Researcher: The target is a DUF393 domain-containing protein from Chloroflexota, or possibly one domain of it: MSKPLRPRMIWDGDCEFCRIWIEVWRKITGDEIEYTPYQQAASDYPHIPTSEFQAAVHLVAVDGTHTTGAKAVLGSLSSRHSWRWMLTLYNHLPLFRILSEGLYNHVATHRNFYLKITQLVFRK

The starting design is a 64-residue minibinder: DEELIEELHELLEEDDDEEVEQAAMFVIAAIAAEKQGNPEAARFFKRMAREMIKRIKEKKKKRQ

Computed backbone of the complex, before any changes:
Amino acid sequence: MSKPLRPRMIWDGDCEFCRIWIEVWRKITGDEIEYTPYQQAASDYPHIPTSEFQAAVHLVAVDGTHTTGAKAVLGSLSSRHSWRWMLTLYNHLPLFRILSEGLYNHVATHRNFYLKITQLVFRK
Amino acid sequence: DEELIEELHELLEEDDDEEVEQAAMFVIAAIAAEKQGNPEAARFFKRMAREMIKRIKEKKKKRQ
């Protein structure tokens, strides 16, 4: 597997909902995380179906470890000290882990609804 | 729920501040928690959003 120089967040570049949130996360993490659409990165990960990148974000750590979903989001945010406590809770509290992944999956499976909400909050 | 969204919308129109965008993330998380039927998580995210908005408004007042 390809090992990136920085942790790499892989996301669906054709997903408008995802694009909005990637921009928010990028502002938080700055240069600590590389955000790359799967349309550009997929040749580096031929063993991962496109449908998996479309279903959830993937975080590839510098050591090559893959995480997805809520863990990937919290992992990328943990590059900032003020956000690190959320990943700590995820790793140490099973209830927090279950709720965060459930919340991520709920949002990810209802993207059209949450896109409308996101647009109302940010630009409407 | 609409009260928080309206408040965030007003702040975003005035300024595209990173803190306002972060507060918006918590508001959306709170909405999702309510739809999932988890009122305790929803209250937590609403509290986080309100505290962030409060800090943003206090910073704006001090600059005036």

What is the site like?

Modeller: It is mostly helical, with aromatic and aliphatic side chains and some basic ones. The binder has three helices, and its starting position on the target is uncertain. All structures and binding effects here are computed, not measured. Each round edits the best design so far, which we call the reference.

Researcher: The first round combines E13Q, A24S and F45W. How does it compare with the reference?

Modeller: It is predicted to fall short. Helix 1 loses a charge, helix 2 gains a hydroxyl and helix 3 gets a larger ring. Neither design is reliably placed, so contacts cannot explain the drop, and we keep the start.

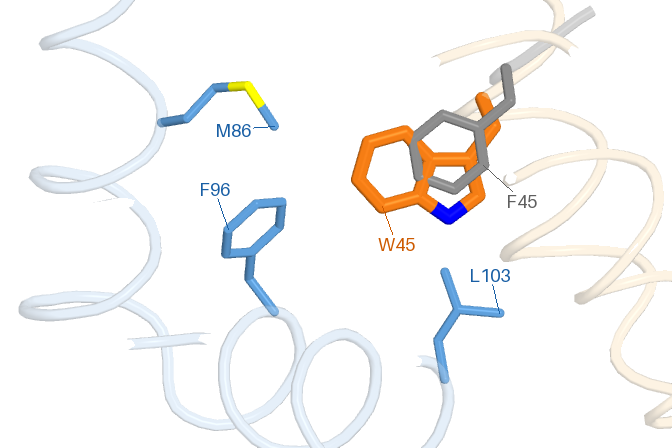
Binder edit F45W near target M86, F96 and L103, with the old side chain gray, the new one orange and target residues blue. Here and below, any dashes link polar atoms that lie close in one sampled model; some don't hold up in repeat predictions, and the text doesn't count them.

Researcher: Is E18D better, worse or a tie?

Modeller: Better, by prediction, and it becomes the reference. The binder now has a credible position, where D18 in helix 2 forms a salt bridge with target R80, hydrogen-bonds to S82 and W83, and rests against W83. Aspartate keeps the charge on a shorter side chain, which may hold the carboxylate at a better distance for these partners.

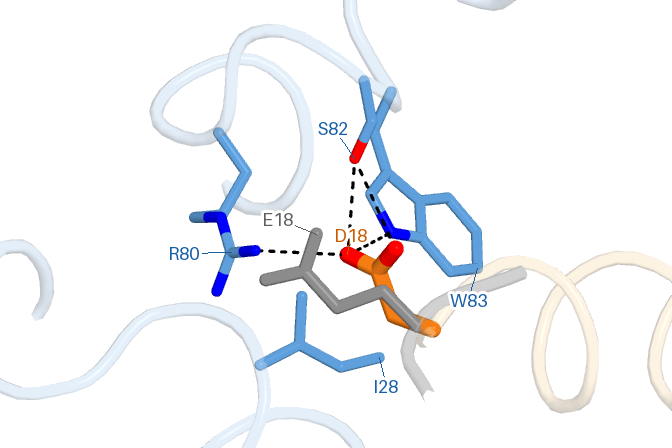
E18D near target I28, R80, S82 and W83, with the old binder laid onto the new pose.

Researcher: How would you characterise D16M, F45Y and M48I together?

Modeller: Impaired binding is predicted, and the placement becomes unreliable. In the reference, loop residue D16 forms a salt bridge with target K27, while in helix 3, F45 lies against target L99 and L103 and M48 against W85. Methionine cannot make that bridge, and the other edits reshape hydrophobic contacts. Any could be responsible, and none is kept.

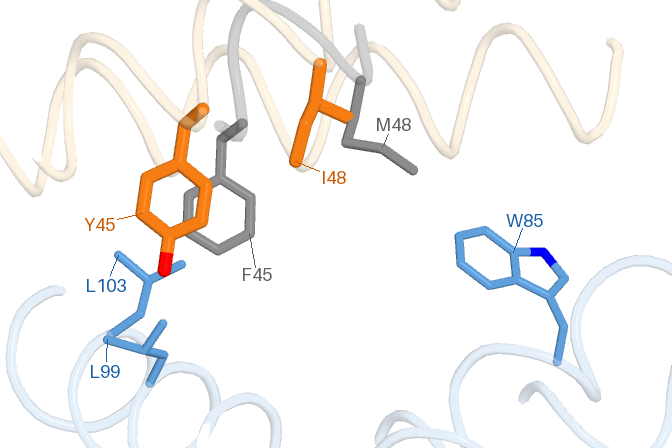
F45Y and M48I near target W85, L99 and L103.

Researcher: If the reference acquires Q22E, which way does binding move?

Modeller: Downward, the prediction says, so Q22 stays. From helix 2 it hydrogen-bonds to the backbone of target S82 and nestles among W83, W85 and M86. With glutamate, the binder has no dependable position. Losing the amide's hydrogen-bond donor and putting a charge among hydrophobic groups are both plausible costs.

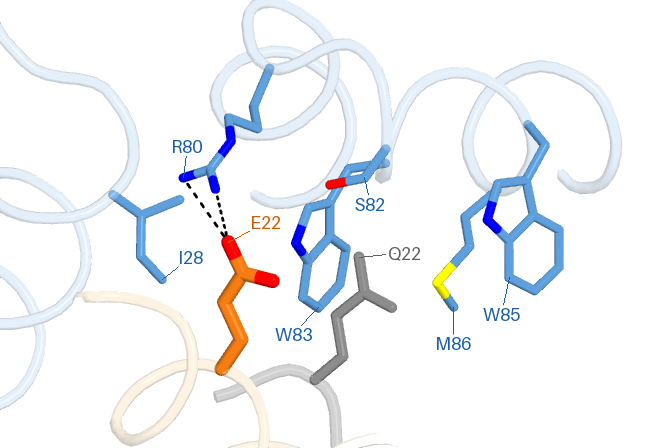
Q22E near target I28, R80, S82, W83, W85 and M86.

Researcher: Does E21I weaken or strengthen the association?

Modeller: It strengthens the predicted association greatly, and we carry it forward. The glutamate in helix 2 lies against target I28 and W83. Isoleucine keeps those neighbours and adds target V24 and F122, probably filling a greasy pocket that suits a charge poorly. Binder I28 also gains contact with target Y114, although binder E6 loses its salt bridge to target R123.

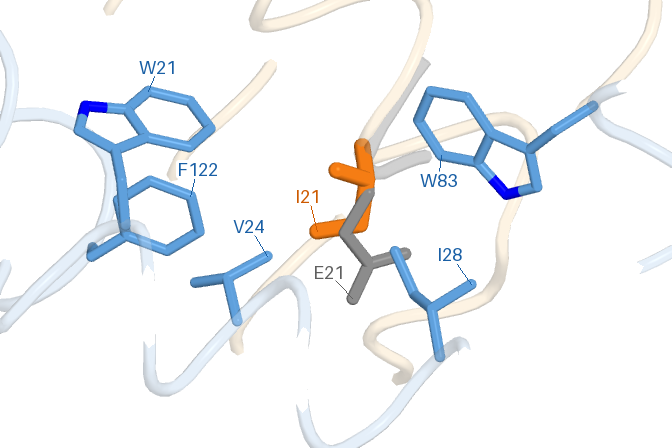
E21I near target W21, V24, I28, W83 and F122.

Researcher: How does A32W measure up against the reference?

Modeller: It falls far short in predicted affinity and is dropped. The alanine in helix 2 sits against target Y114, whereas tryptophan meets L99, G102, L103 and H106. Binder Q36, A41 and F45 lose their contacts with that same stretch, suggesting that the big ring crowds them out.

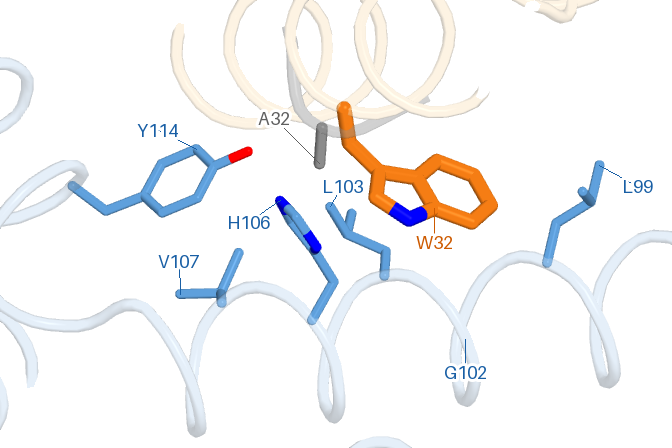
A32W near target L99, G102, L103, H106, V107 and Y114.

Researcher: Better, worse or a tie for A29G?

Modeller: A predicted tie, so alanine stays. Either residue at this helix 2 position only grazes target L103, so the methyl group seems to add little.

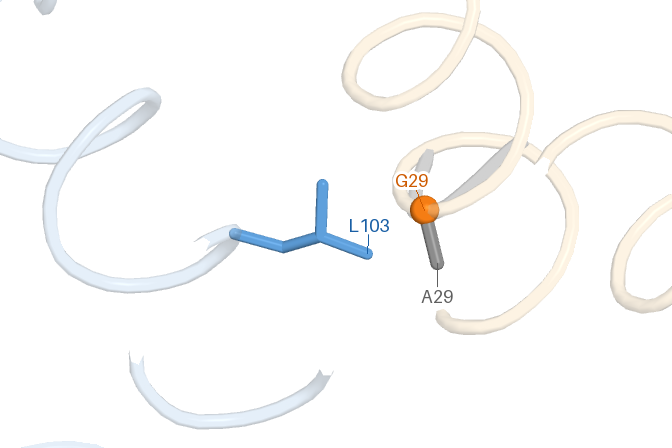
A29G beside target L103.

Researcher: What is the outcome of D18K, Q36N and N38D?

Modeller: Severely impaired binding is predicted, with no trustworthy placement, and all are discarded. In the reference, D18 engages target R80, S82 and W83, Q36 in helix 2 touches target H106, and loop residue N38 brushes L99. Lysine would replace a salt bridge with repulsion from R80. That makes it the obvious suspect, though it is not tested alone.

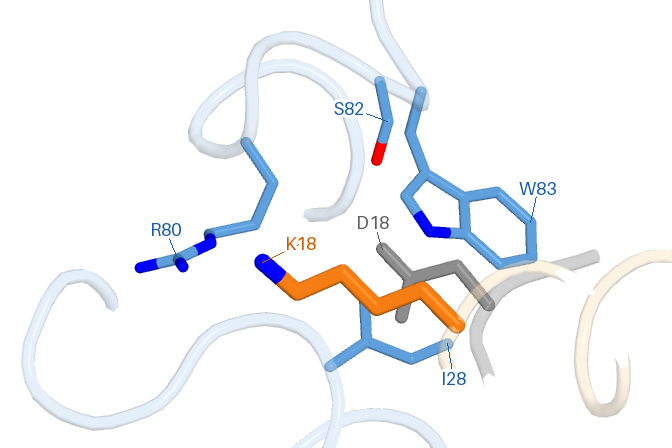
D18K near target I28, R80, S82 and W83.

Researcher: Where would H9S, K35E and Q36M take binding?

Modeller: Upward, as modelled, and all three are kept. In helix 1, H9 touches target V121, R123 and K124, hydrogen-bonding to the K124 backbone. The smaller serine instead bonds to the backbone of L120 and V121 and to R123, which also gains salt bridges from binder E6 and E13. In helix 2, position 35 stays against target F113, while M36 extends the H106 contact to G102 and L103, a plausible fit for a flexible nonpolar chain. The credit cannot be divided.

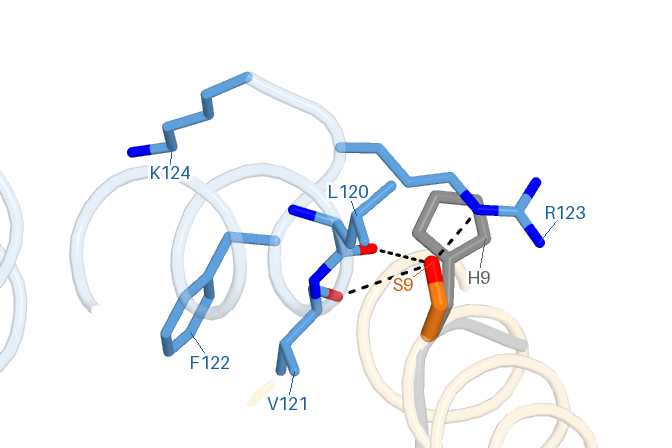
H9S near target L120, V121, F122, R123 and K124.

Researcher: Does L12V strengthen the association or weaken it?

Modeller: It is predicted to strengthen it, and joins the reference. Leucine in helix 1 touches target V121 and F122, but valine touches only F122. Binder I5 also loses target L120 and V121, and binder S9 no longer leans on R123. These losses do not explain the gain, though a smaller side chain might seat more comfortably.

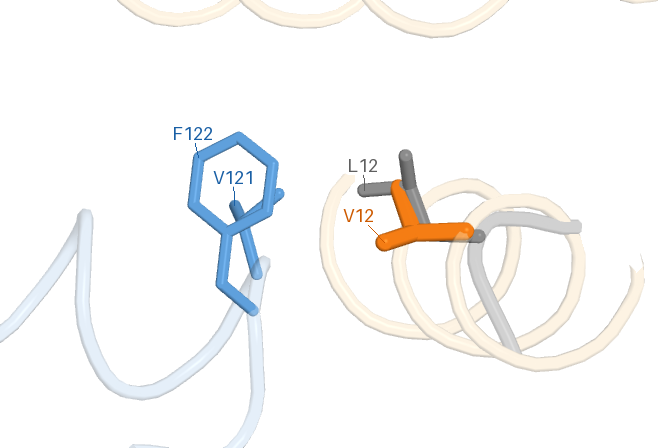
L12V near target V121 and F122.

Researcher: How does a variant with E13F, A29P and M36Q compare?

Modeller: Its predicted binding is far below the reference's, so we drop it. F13 lies against target R123, which E13 only skims. Position 29 still grazes target L103, and Q36 keeps H106 but gives up G102 and L103. Binder I28 also trades target W21 for V107 and I117. Proline lacks the backbone NH that a helix needs and could distort helix 2, but the other edits may share the blame.

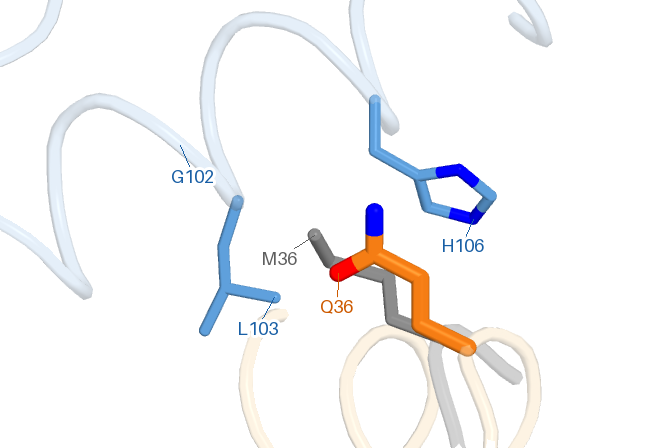
M36Q near target G102, L103 and H106.

Researcher: Would you tag M25F better, worse or a tie?

Modeller: The prediction is a tie, and methionine stays. From helix 2 it touches target W21 and W83, and phenylalanine adds V73 and L77, while binder M48 loses target W85. There seems to be room for a ring, but no net reward.

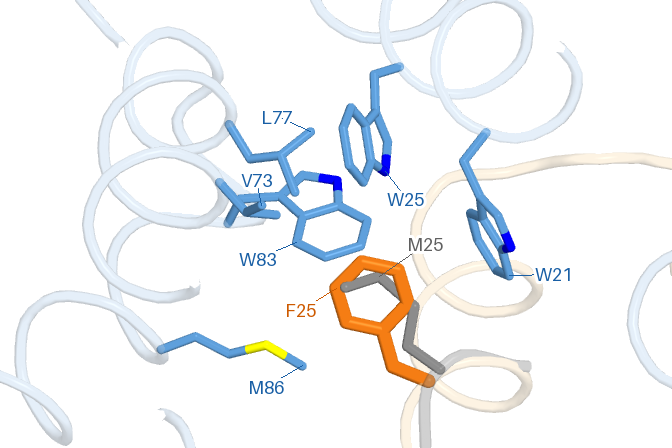
M25F near target W21, W25, V73, L77, W83 and M86.

Researcher: Characterise E10K, A30G and F45H.

Modeller: Improved binding is predicted, and the set is carried forward. Positions 10 in helix 1 and 30 in helix 2 make no lasting contact with the target before or after. In helix 3, F45 touches target L103, whereas the smaller, more polar histidine touches L99, and binder M48 loses target W85. The contacts offer no clear reason for the gain.

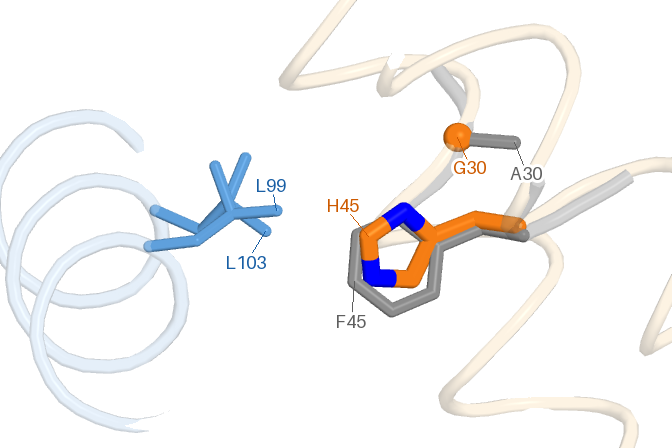
F45H and A30G near target L99 and L103.

Researcher: If this reference acquires A29G, where does binding go?

Modeller: Probably nowhere, since the prediction stays about flat. Position 29 again only brushes target L103, and although binder H45 gains contact with that leucine, there is no evident benefit. Alanine remains.

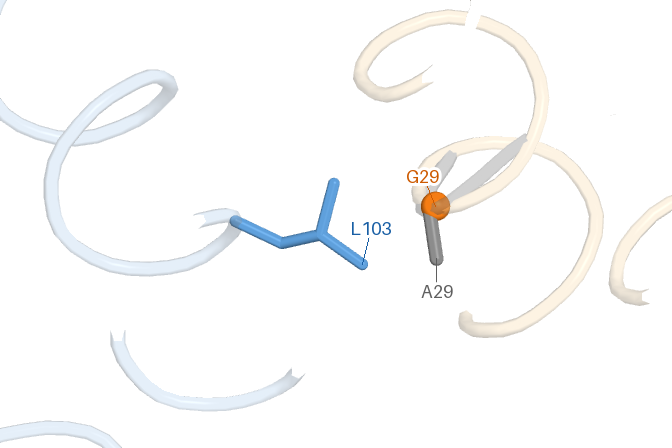
A29G next to target L103.

Researcher: Does A32V weaken or strengthen binding?

Modeller: It weakens predicted binding and is not kept. Valine retains alanine's contact with target Y114 and adds L103, H106 and V107, but binder I21 loses target F122 and binder I31 loses F113. Together with the tryptophan result, this suggests that extra bulk here disturbs the seating of helix 2.

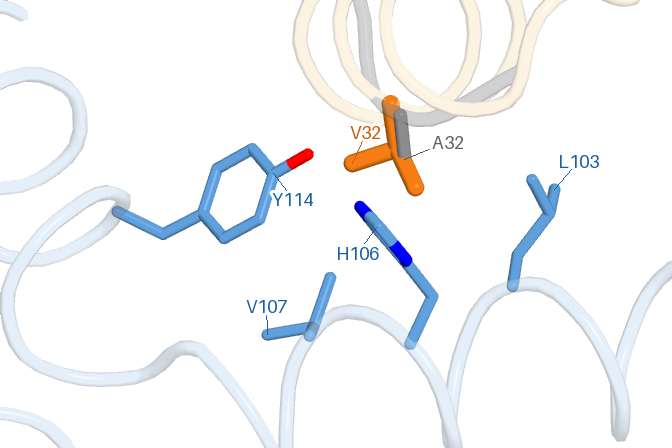
A32V near target L103, H106, V107 and Y114.

Researcher: How does P39K compare with the reference?

Modeller: It matches it closely in the prediction, so proline stays. Neither residue, at the start of helix 3, makes a persistent contact with the target, which probably leaves the new charge little to act on.

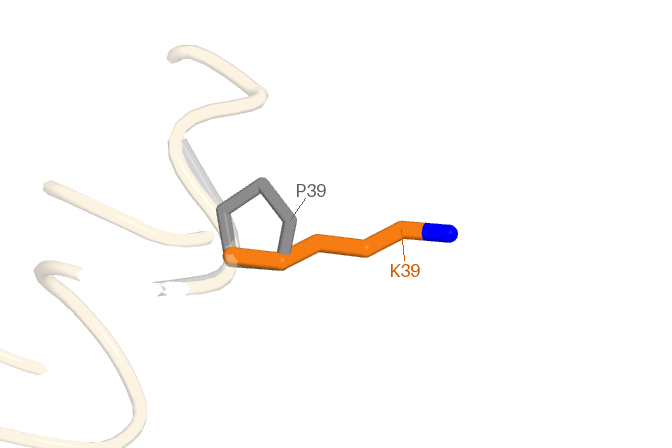
P39K, with no target residue close enough to be drawn.

Researcher: Is N38F better, worse or a tie?

Modeller: A computed tie, and asparagine is retained. It lightly touches target L99 from the loop, while phenylalanine finds no regular partner, so the added hydrophobic surface apparently goes unused.

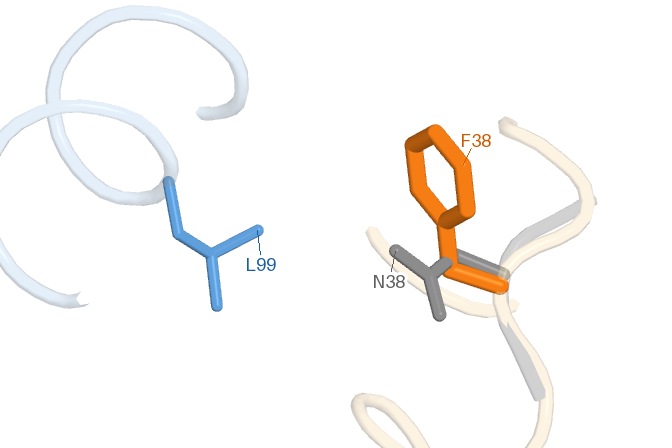
N38F near target L99.

Researcher: How would you describe the outcome of K59R?

Modeller: Predicted binding is essentially unchanged, and lysine stays. This helix 3 position keeps its positive charge and has no consistent target partner either way. Binder M25 gains target L77 and binder M52 gains W85, without a clear payoff.

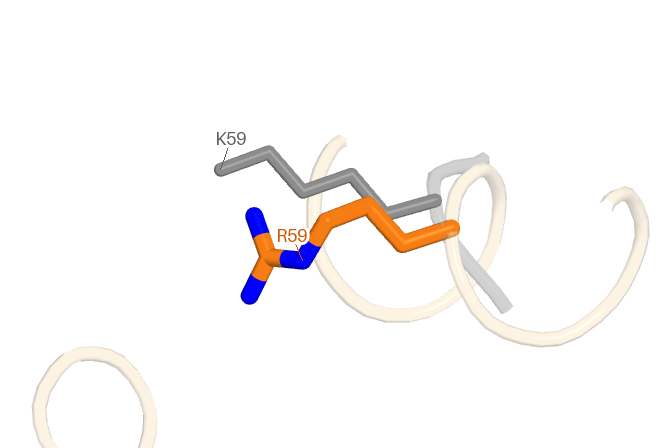
K59R, with no target residue near enough to be shown.

Researcher: Which design is best overall?

Modeller: The one carrying H9S, E10K, L12V, E18D, E21I, A30G, K35E, Q36M and F45H: DEELIEELSKLVEEDDDDEVIQAAMFVIAGIAAEEMGNPEAARFHKRMAREMIKRIKEKKKKRQ

It is predicted to bind far better than the start, with a confidently modelled interface.

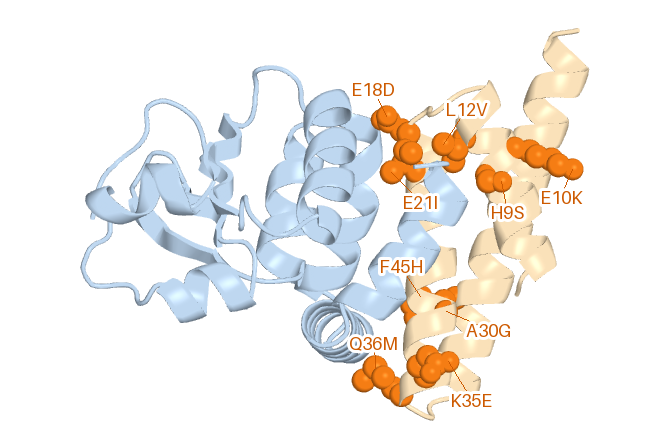
The whole final complex, with the target pale blue, the binder pale orange and side chains that differ from the start as orange spheres.

Researcher: What does this target want from a binder?

Modeller: The predictions favor a largely hydrophobic face on helix 2, with polar anchors at one end. They favor a short acid at binder position 18 for target R80, S82 and W83, an aliphatic residue at 21 for target V24, I28, W83 and F122, and a neutral amide at 22 for the target's S82 backbone. Position 25 takes methionine or phenylalanine, while 32 does best as alanine against target Y114.

Binder F26, I28 and I31 extend that face across target W85, M86, W21, Y114, F113 and I117, though they are never varied. Methionine at 36 covers target G102, L103 and H106, but its support comes only from combined edits.

On the flanks, valine beats leucine at binder position 12, beside target F122. Binder L8 and S9 meet target V121, binder E13 and D16 pair with target R123 and K27, and binder A41 and H45 meet target L99.

The predictions argue against glutamate at binder positions 21 or 22 and bulk at 32 and, less certainly, against lysine at 18 or proline at 29. They favor a close fit over simply touching more of the target.